Target, a DUF2922 domain-containing protein from Lacticaseibacillus (possibly a single domain of it): MLGNLVLTFLDSQNKKRNLTIREIPETVDPEAVKALVELITVQNFFGNDDISWYQSAYSAKLVLTTEKIYFSV

Starting binder, a nanobody: QVQLVESGGGLVQAGGSLRLSCAASGSISSIDTIGWYRQAPGKERELVAAIRLSDGSTYYADSVKGRFTISRDNAKNTVYLQMNSLKPEDTAVYYCAALRLAPIELYWGQGTQVTVSS

Computed backbone of the complex, before any changes:
């Protein structure tokens, strides 16, 4: 099953910023997710002159969606 | 798509030095950052050092500052970790990882064992 990996960071103004990666297997290694988040924060890749967007980690979650079809025509 | 091969691990006495290499191949032109992680038995994998390939900016974990130096050789597509003043606590499997930003992907090497004896 594939889900959306939602990474939430705090920017340099302490506001939340999300980064979503699609088509992630539900079997994704949580330690690999943690490693990815850490690496994104240490290189400060995103932002503008006044705001660094992914300055510190806040949370990471995998969002899985399942459907139970009760009827279809 | 991206292959990373670590080398340079081994057994060394406390106070000694080792130099690890991470050779990257494949679709590497879009790799933004390479990092070194380590994992000791029974512990979580931790980021030790990282280097951004575009400008050479570096990061070090507090536990290794002043002892470890990350560097790169763009001509060889290789990143190095110079580890000096090694301690038994540095014993771990060391992994390099490469970050691509578009799309966001993280690639891992197979790891190299570093053992520091007292």
């Amino acid at each position: 099953m594939l889900g959306n990996l939602v990474l939430t960071f705090l920017d340099s103004q302490n506001k939340k910023r999300n980064l979503t990666i699609r088509e992630i297997p539900e079997t994704v290694d949580p330690e690999a997710v943690k490693a990815l988040v850490e690496l994104i924060t240490v290189q400060n890749f995103f932002g503008n002159d006044d705001i660094s967007w992914y300055q510190s980690a806040y949370s990471a979650k995998l969002v899985l969606t399942t459907e139970k079809i009760y009827f279809s025509v | 798509q991206v292959q990373l091969v670590e080398s340079g691990g081994g057994l060394v006495q406390a106070g000694g030095s080792l130099r690890l290499s991470c050779a990257a191949s494949g679709s590497i032109s879009s790799i933004d950052t390479i990092g070194w992680y380590r994992q000791a038995p029974g512990k979580e994998r931790e980021l030790v050092a990282a280097i951004r390939l575009s400008d050479g900016s570096t990061y070090y974990a507090d536990s290794v500052k002043g002892r470890f130096t990350i560097s790169r050789d763009n001509a060889k597509n290789t990143v190095y970790l110079q580890m000096n003043s090694l301690k038994p606590e540095d014993t771990a499997v060391y992994y390099c990882a490469a970050l691509r930003l578009a799309p966001i992907e993280l690639y891992w090497g197979q790891g190299t064992q570093v053992t520091v004896s007292s």

The site on the target takes in a helical stretch from E31 to I40, the following loop from V42 to F46, and nearby strand residues L19 and I21. The nanobody begins with its framework against the helix, CDR1 and CDR2 toward the loop, and CDR3 reaching across to the strand. Numbering runs sequentially along each chain and follows no antibody scheme.

All structures and changes in binding described here come from computation, with none measured in the laboratory. Each trial modifies the baseline, meaning the best design up to that point.

## Trial 1: positions 57 and 106

Q: The binder's S57, in CDR2, grazes target Q43, and its L106, in CDR3, rests on target A35 and L36. What follows from S to A at position 57 together with L to I at position 106?

A: The pair is predicted to be neutral, and the baseline stays. A57 meets target F46, while I106 keeps target L36 but loses A35. A gain and a loss may cancel, or neither may matter much.

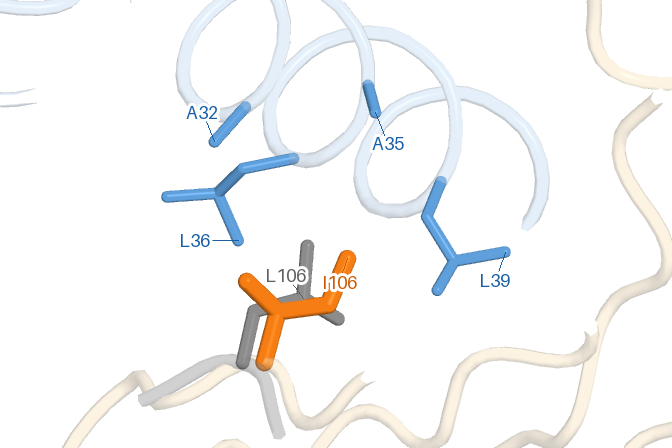
L to I at position 106 beside target A32, A35, L36 and L39, with the old side chain gray, the new one orange and target residues blue, as in every close-up. The close-ups each come from a single predicted structure, whose polar contacts are dashed; some don't hold up in repeat predictions, and the text doesn't count them.

## Trial 2: position 57

Q: How does the binder respond to S to K at position 57, where serine only brushes target Q43?

A: Computed binding holds about level, so serine remains. The lysine lies against target F46, but this contact brings no evident benefit. The position probably sits at the rim of the interface, with room for a long, charged side chain.

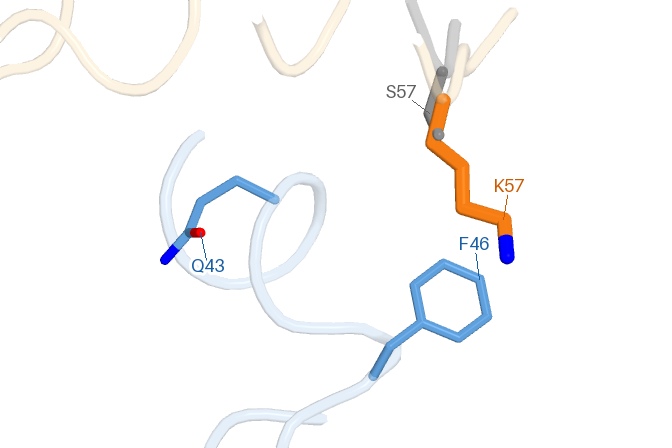
S to K at position 57, with target Q43 and F46.

## Trial 3: position 99

Q: In CDR3, the binder's L99 leans on L39 of the target helix. What does L to I at position 99 do?

A: It is predicted to weaken binding and is dropped. No reliable bound arrangement emerges, so the new contacts are unknown. Isoleucine is as hydrophobic as leucine but branches closer to the backbone, which suggests that shape matters here.

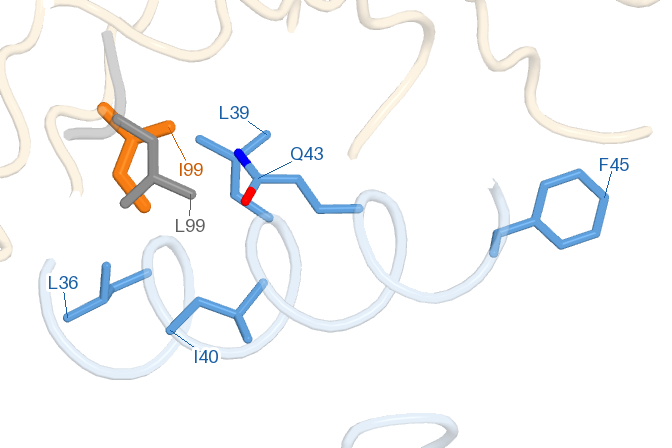
L to I at position 99, with target L36, L39, I40, Q43 and F45.

## Trial 4: position 59

Q: The binder's Y59, in CDR2, sits against V42 of the target loop. What is the effect of Y to V at position 59?

A: Computed binding goes down, and the baseline keeps tyrosine. The complex is too uncertain to show where the valine lies. Pairing one hydrophobic side chain with another is apparently not enough at this spot.

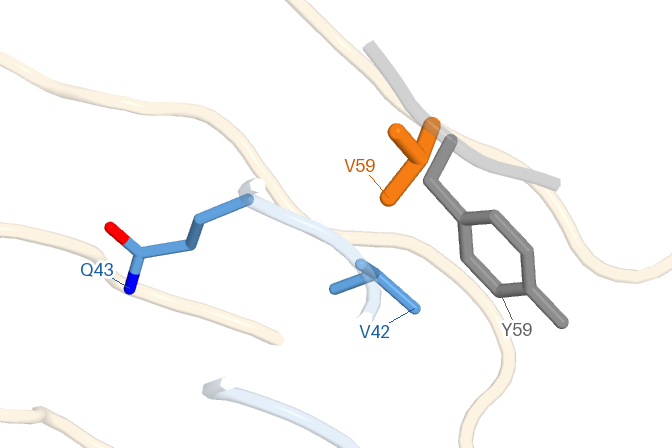
Y to V at position 59, with target V42 and Q43.

## Trial 5: positions 50 and 52

Q: In CDR2, the binder's A50 lightly touches target L39, V42 and Q43, and its R52 lies on target F45. What comes of A to L at position 50 with R to Q at position 52?

A: The combination is predicted to be deleterious and is set aside. The binder finds no dependable placement. Leucine may crowd the target, or glutamine may cover the F45 ring less well than arginine, but the two effects cannot be separated.

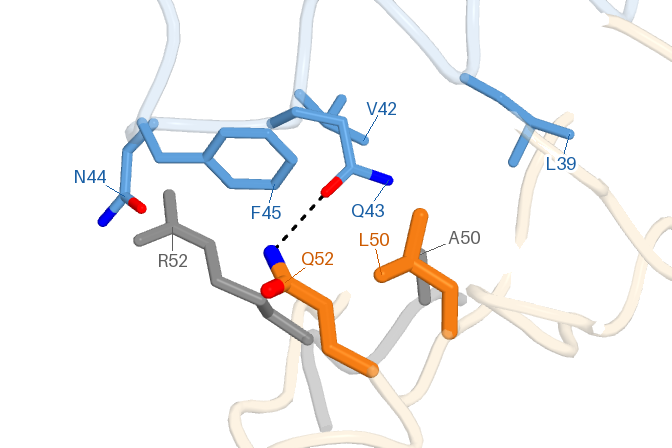
A to L at position 50 and R to Q at position 52, with target L39, V42, Q43, N44 and F45.

## Trial 6: position 57

Q: S to T at position 57 adds a methyl group to a binder residue in faint contact with target Q43. How does it fare?

A: Predicted binding is essentially unchanged, as is the baseline. Threonine makes no lasting contact with the target, consistent with a position that contributes little in this design.

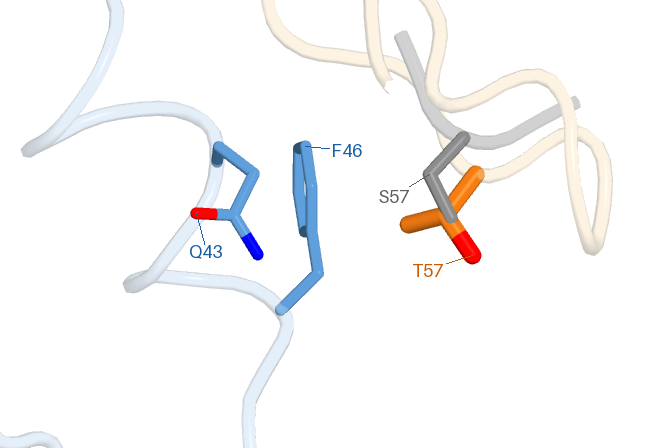
S to T at position 57, with target Q43 and F46.

## Trial 7: position 32

Q: The binder's D32, in CDR1, just reaches target F45. What happens with D to F at position 32?

A: The replacement is predicted to be neutral and is not kept. The new ring settles against target Q43 and F45. Aromatic rings often pair well, but this one may be too exposed for the added contact to count.

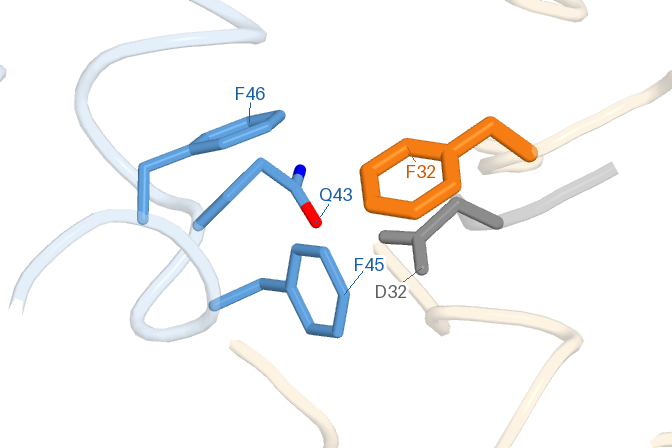
D to F at position 32, with target Q43, F45 and F46.

## Trial 8: positions 35 and 106

Q: The binder's G35, in CDR1, skims target L39, while its L106 covers target A35 and L36. What results from G to D at position 35 plus L to T at position 106?

A: Computed binding goes down sharply, and both are discarded. No trustworthy complex is obtained. Aspartate could bury a charge beside a leucine of the target, and threonine offers the helix less hydrophobic surface. Either or both could be responsible.

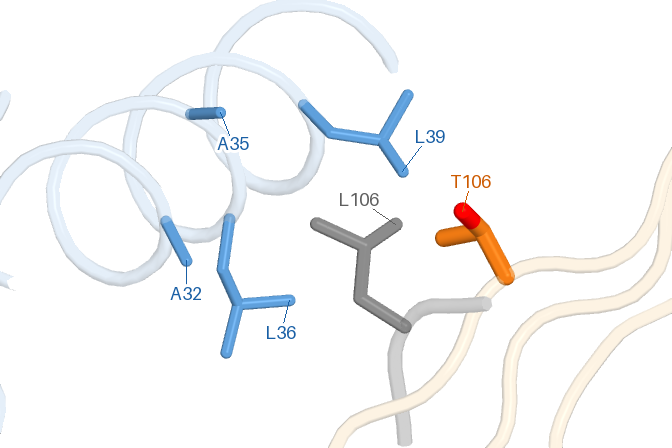
L to T at position 106, with target A32, A35, L36 and L39.

## Trial 9: position 99

Q: With the binder's L99 resting on target L39, what is the result of L to N at position 99?

A: Asparagine is predicted to weaken binding, so leucine stays. The binder's placement is uncertain, leaving no contacts to examine. An amide is likely a poor partner for target L39. Taken with the isoleucine result, this suggests that both hydrophobicity and shape matter.

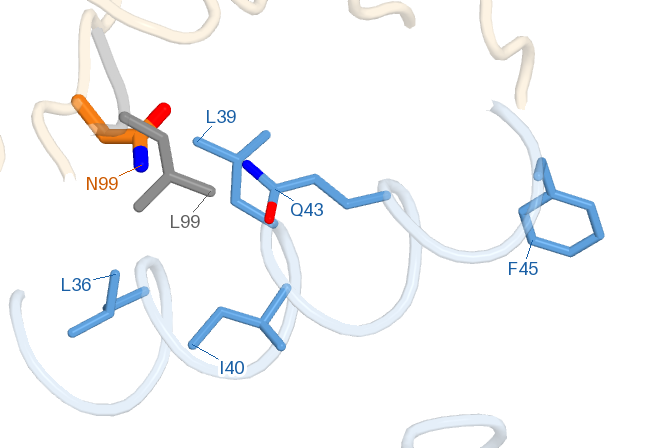
L to N at position 99, with target L36, L39, I40, Q43 and F45.

## Trial 10: position 59

Q: Y to R at position 59 exchanges the binder's ring next to target V42 for a long, positive side chain. What does that do?

A: It is predicted to be deleterious, and the baseline stands. As with valine, the model gives no firm arrangement. Arginine's length or charge may suit this spot poorly, but there are no contacts to confirm it.

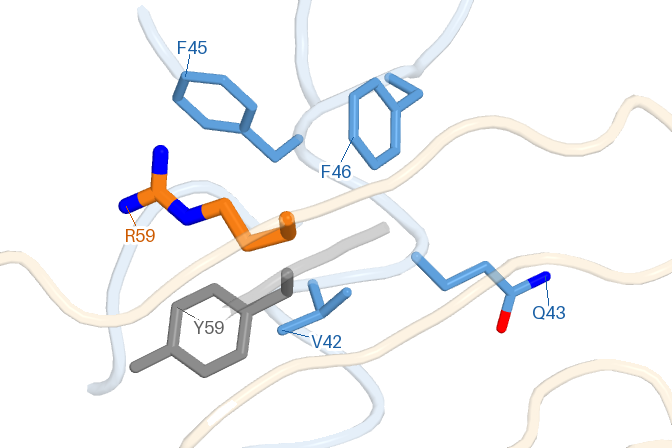
Y to R at position 59, with target V42, Q43, F45 and F46.

## Trial 11: position 59

Q: Y to D at position 59 puts a short, negative side chain where the binder's tyrosine meets target V42. What does that do?

A: It is predicted to strengthen binding, and D59 enters the baseline. Aspartate still touches target V42. Nearby, binder R52 gains a hydrogen bond to the backbone of target F45, and binder S57 comes to rest on that same residue.

Small size alone cannot explain this, given the valine result. The negative charge may help position R52, which would also fit the outcome with arginine, though this is an inference.

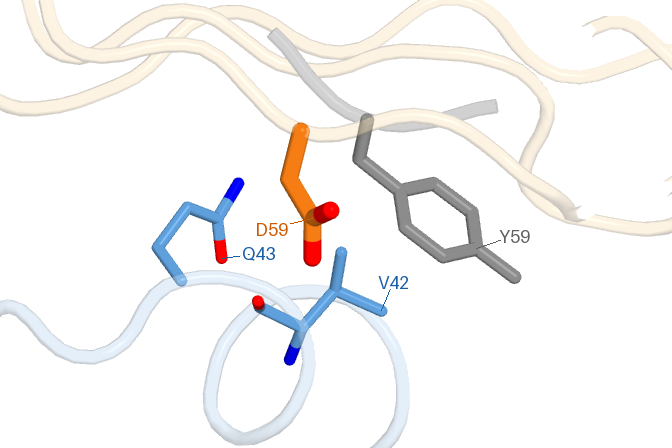
Y to D at position 59, with target V42 and Q43.

## Trial 12: positions 57 and 104

Q: The binder's S57 now touches target F45, and its I104, in CDR3, nestles among target L19, I21 and L36. What follows from S to K at position 57 with I to V at position 104?

A: Computed binding goes up, and both replacements join the baseline. K57 keeps the contact with target F45 and hydrogen bonds to the backbone of target N44. V104, though smaller, retains all of isoleucine's partners. Binder R52 also bonds to the N44 backbone, while binder D32 and D59 reach target F46 and F45, respectively.

CDR2 appears to fit the target loop more closely. Lysine alone was predicted to be neutral, but on a baseline without D59, so neither replacement can be given the credit.

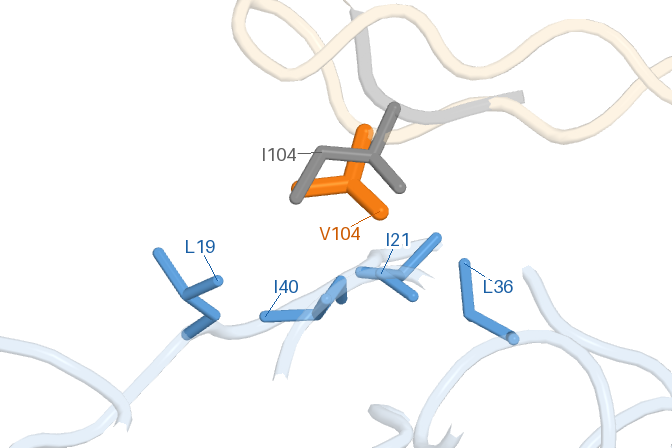
I to V at position 104, with target L19, I21, L36 and I40.

## Trial 13: position 33

Q: In CDR1, the binder's T33 contacts target L39 and F45. How does T to I at position 33 turn out?

A: The replacement is predicted to be deleterious, and threonine is retained. Isoleucine keeps both partners and adds target F46, so the contacts do not explain the decline. The extra bulk or the missing hydroxyl might be the cause.

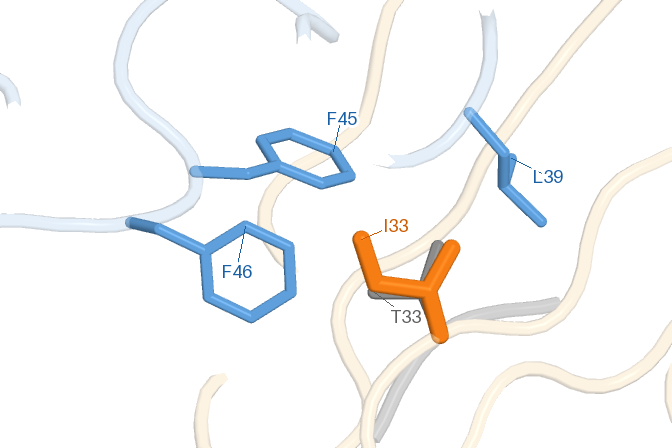
T to I at position 33, with target L39, F45 and F46.

## Trial 14: position 101

Q: The binder's L101, in CDR3, lies against target I40 and F46 in the current baseline. How does L to M at position 101 turn out?

A: Methionine is predicted to be beneficial and is carried into the baseline. It keeps both partners and extends to target Y54. Its unbranched, flexible chain probably reaches farther across this hydrophobic patch, and sulfur often sits favorably beside aromatic rings.

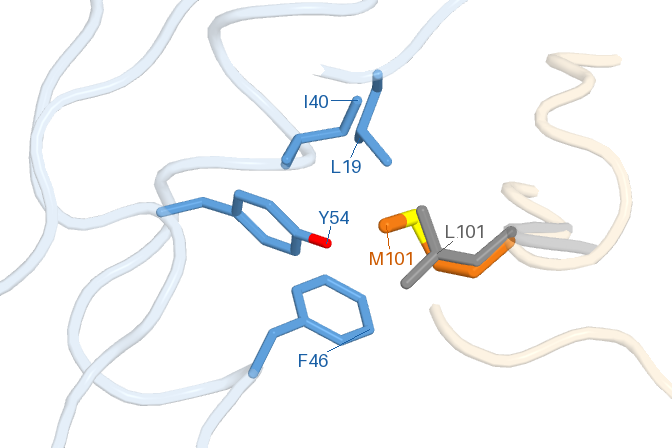
L to M at position 101, with target L19, I40, F46 and Y54.

## Trial 15: position 50

Q: The binder's A50 now sits against target V42 and F45. What is the effect of A to M at position 50?

A: It is predicted to weaken binding greatly and is rejected. Methionine touches target L39 and V42 but no longer F45. Binder R52 loses its bond to the target N44 backbone, and binder D59 loses target F45. The larger side chain likely wedges CDR2 away from the target loop.

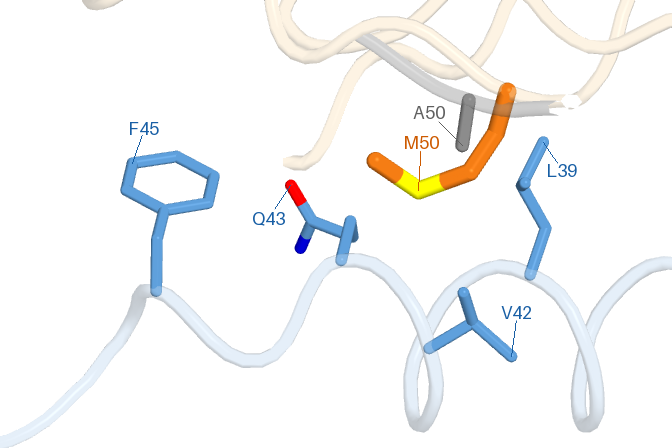
A to M at position 50, with target L39, V42, Q43 and F45.

## Trial 16: positions 52 and 99

Q: The binder's R52 bonds to the backbone of target N44 and F45 and lies on F45, while its L99 contacts target L39, I40 and F46. What comes of R to S at position 52 with L to F at position 99?

A: Computed binding goes down steeply, leaving the baseline as it is. S52 still touches target F45 but makes neither hydrogen bond. F99 adds target L36 to leucine's partners, yet binder M101 shifts from target I40 to L19, and binder L106 loses target A35. Serine seems too short to reach the backbone, and the ring may displace CDR3, but their shares of the loss are unknown.

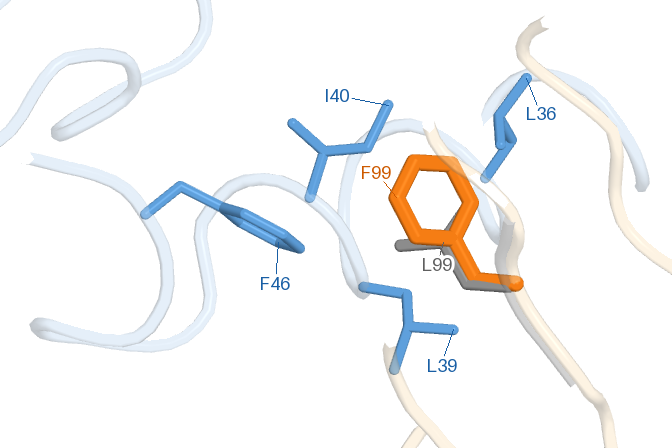
L to F at position 99, with target L36, L39, I40 and F46.

## Trial 17: position 50

Q: What happens with A to I at position 50, which puts a branched side chain where the binder's alanine meets target V42 and F45?

A: The replacement is predicted to be strongly deleterious, so alanine stays. Isoleucine contacts target L39, V42 and Q43. Binder T33 trades target F45 for contact and a hydrogen bond with Q43, and binder L47 picks up target V42. Meanwhile, binder D59 loses target V42, and binder R52 again loses its bond to the target N44 backbone. As with methionine, added bulk seems to disturb the fit against the loop.

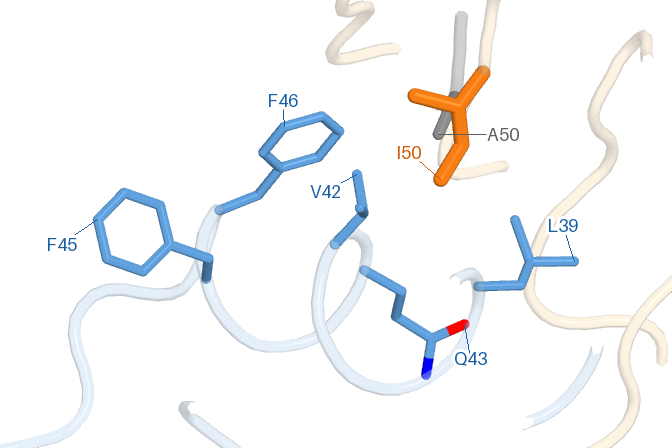
A to I at position 50, with target L39, V42, Q43, F45 and F46.

## Trial 18: position 52

Q: The binder's R52 rests on target F45 and bonds to the backbone at both N44 and F45. What does R to K at position 52 do?

A: Computed binding barely moves, and the baseline keeps arginine. Lysine preserves the packing and the bond to target F45, but not the bond to N44. A long, positive side chain seems to suffice, and losing the N44 bond alone probably does not explain the results at position 50.

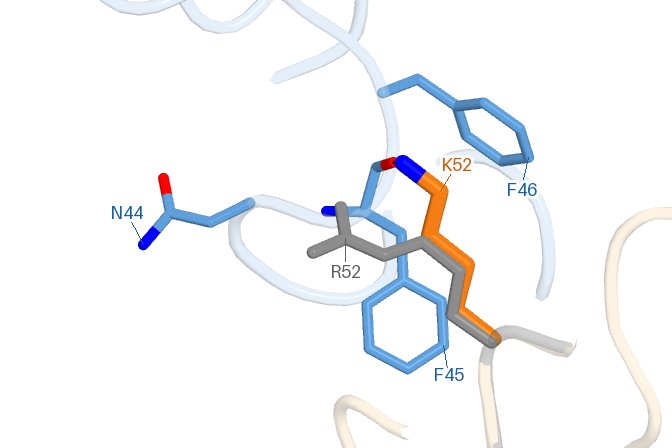
R to K at position 52, with target N44, F45 and F46.

## The resulting design

The best design overall comes from trial 14: QVQLVESGGGLVQAGGSLRLSCAASGSISSIDTIGWYRQAPGKERELVAAIRLSDGKTDYADSVKGRFTISRDNAKNTVYLQMNSLKPEDTAVYYCAALRMAPVELYWGQGTQVTVSS

It carries S to K at position 57, Y to D at position 59, L to M at position 101 and I to V at position 104. It is predicted to bind far more strongly than the starting nanobody, and its interface is modelled with confidence. In this model binder K57 rests on target F45, without the hydrogen bond to N44 seen in trial 12.

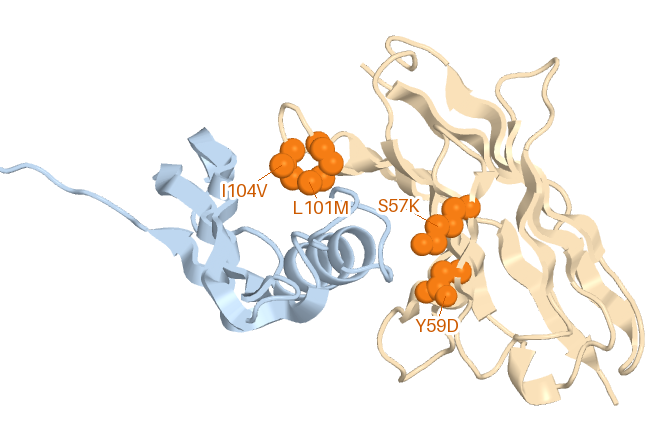
The whole final complex, with the target pale blue, the binder pale orange and the side chains that differ from the start as orange spheres.

## What this target wants

The predictions favor hydrophobic side chains of suitable shape along the target's helix and strand. Leucine at binder position 99 meets target L39, I40 and F46, and methionine at 101 reaches target Y54. Binder V104 sits among target L19, I21 and L36, and binder L106 covers target A35 and L36.

The framework also holds the helix, although no trial tests it. Binder Y37 bonds to the backbone of target A35, binder W108 and L47 supply packing, and binder E44 forms a salt bridge with target K34.

At the target loop around F45, the predictions favor a small alanine at binder position 50, threonine at 33, aspartate at 59, and arginine or lysine at 52 to bond with the backbone. Binder positions 32 and 57 appear more tolerant.

They argue against bulk at binder position 50, isoleucine at 33, isoleucine or asparagine at 99, and valine or arginine at 59. Aspartate at 35, threonine at 106, glutamine or serine at 52, and phenylalanine at 99 are suspect, but appear only in paired replacements. Extra contacts alone are a poor guide, since several designs gain them while computed binding stays level or goes down.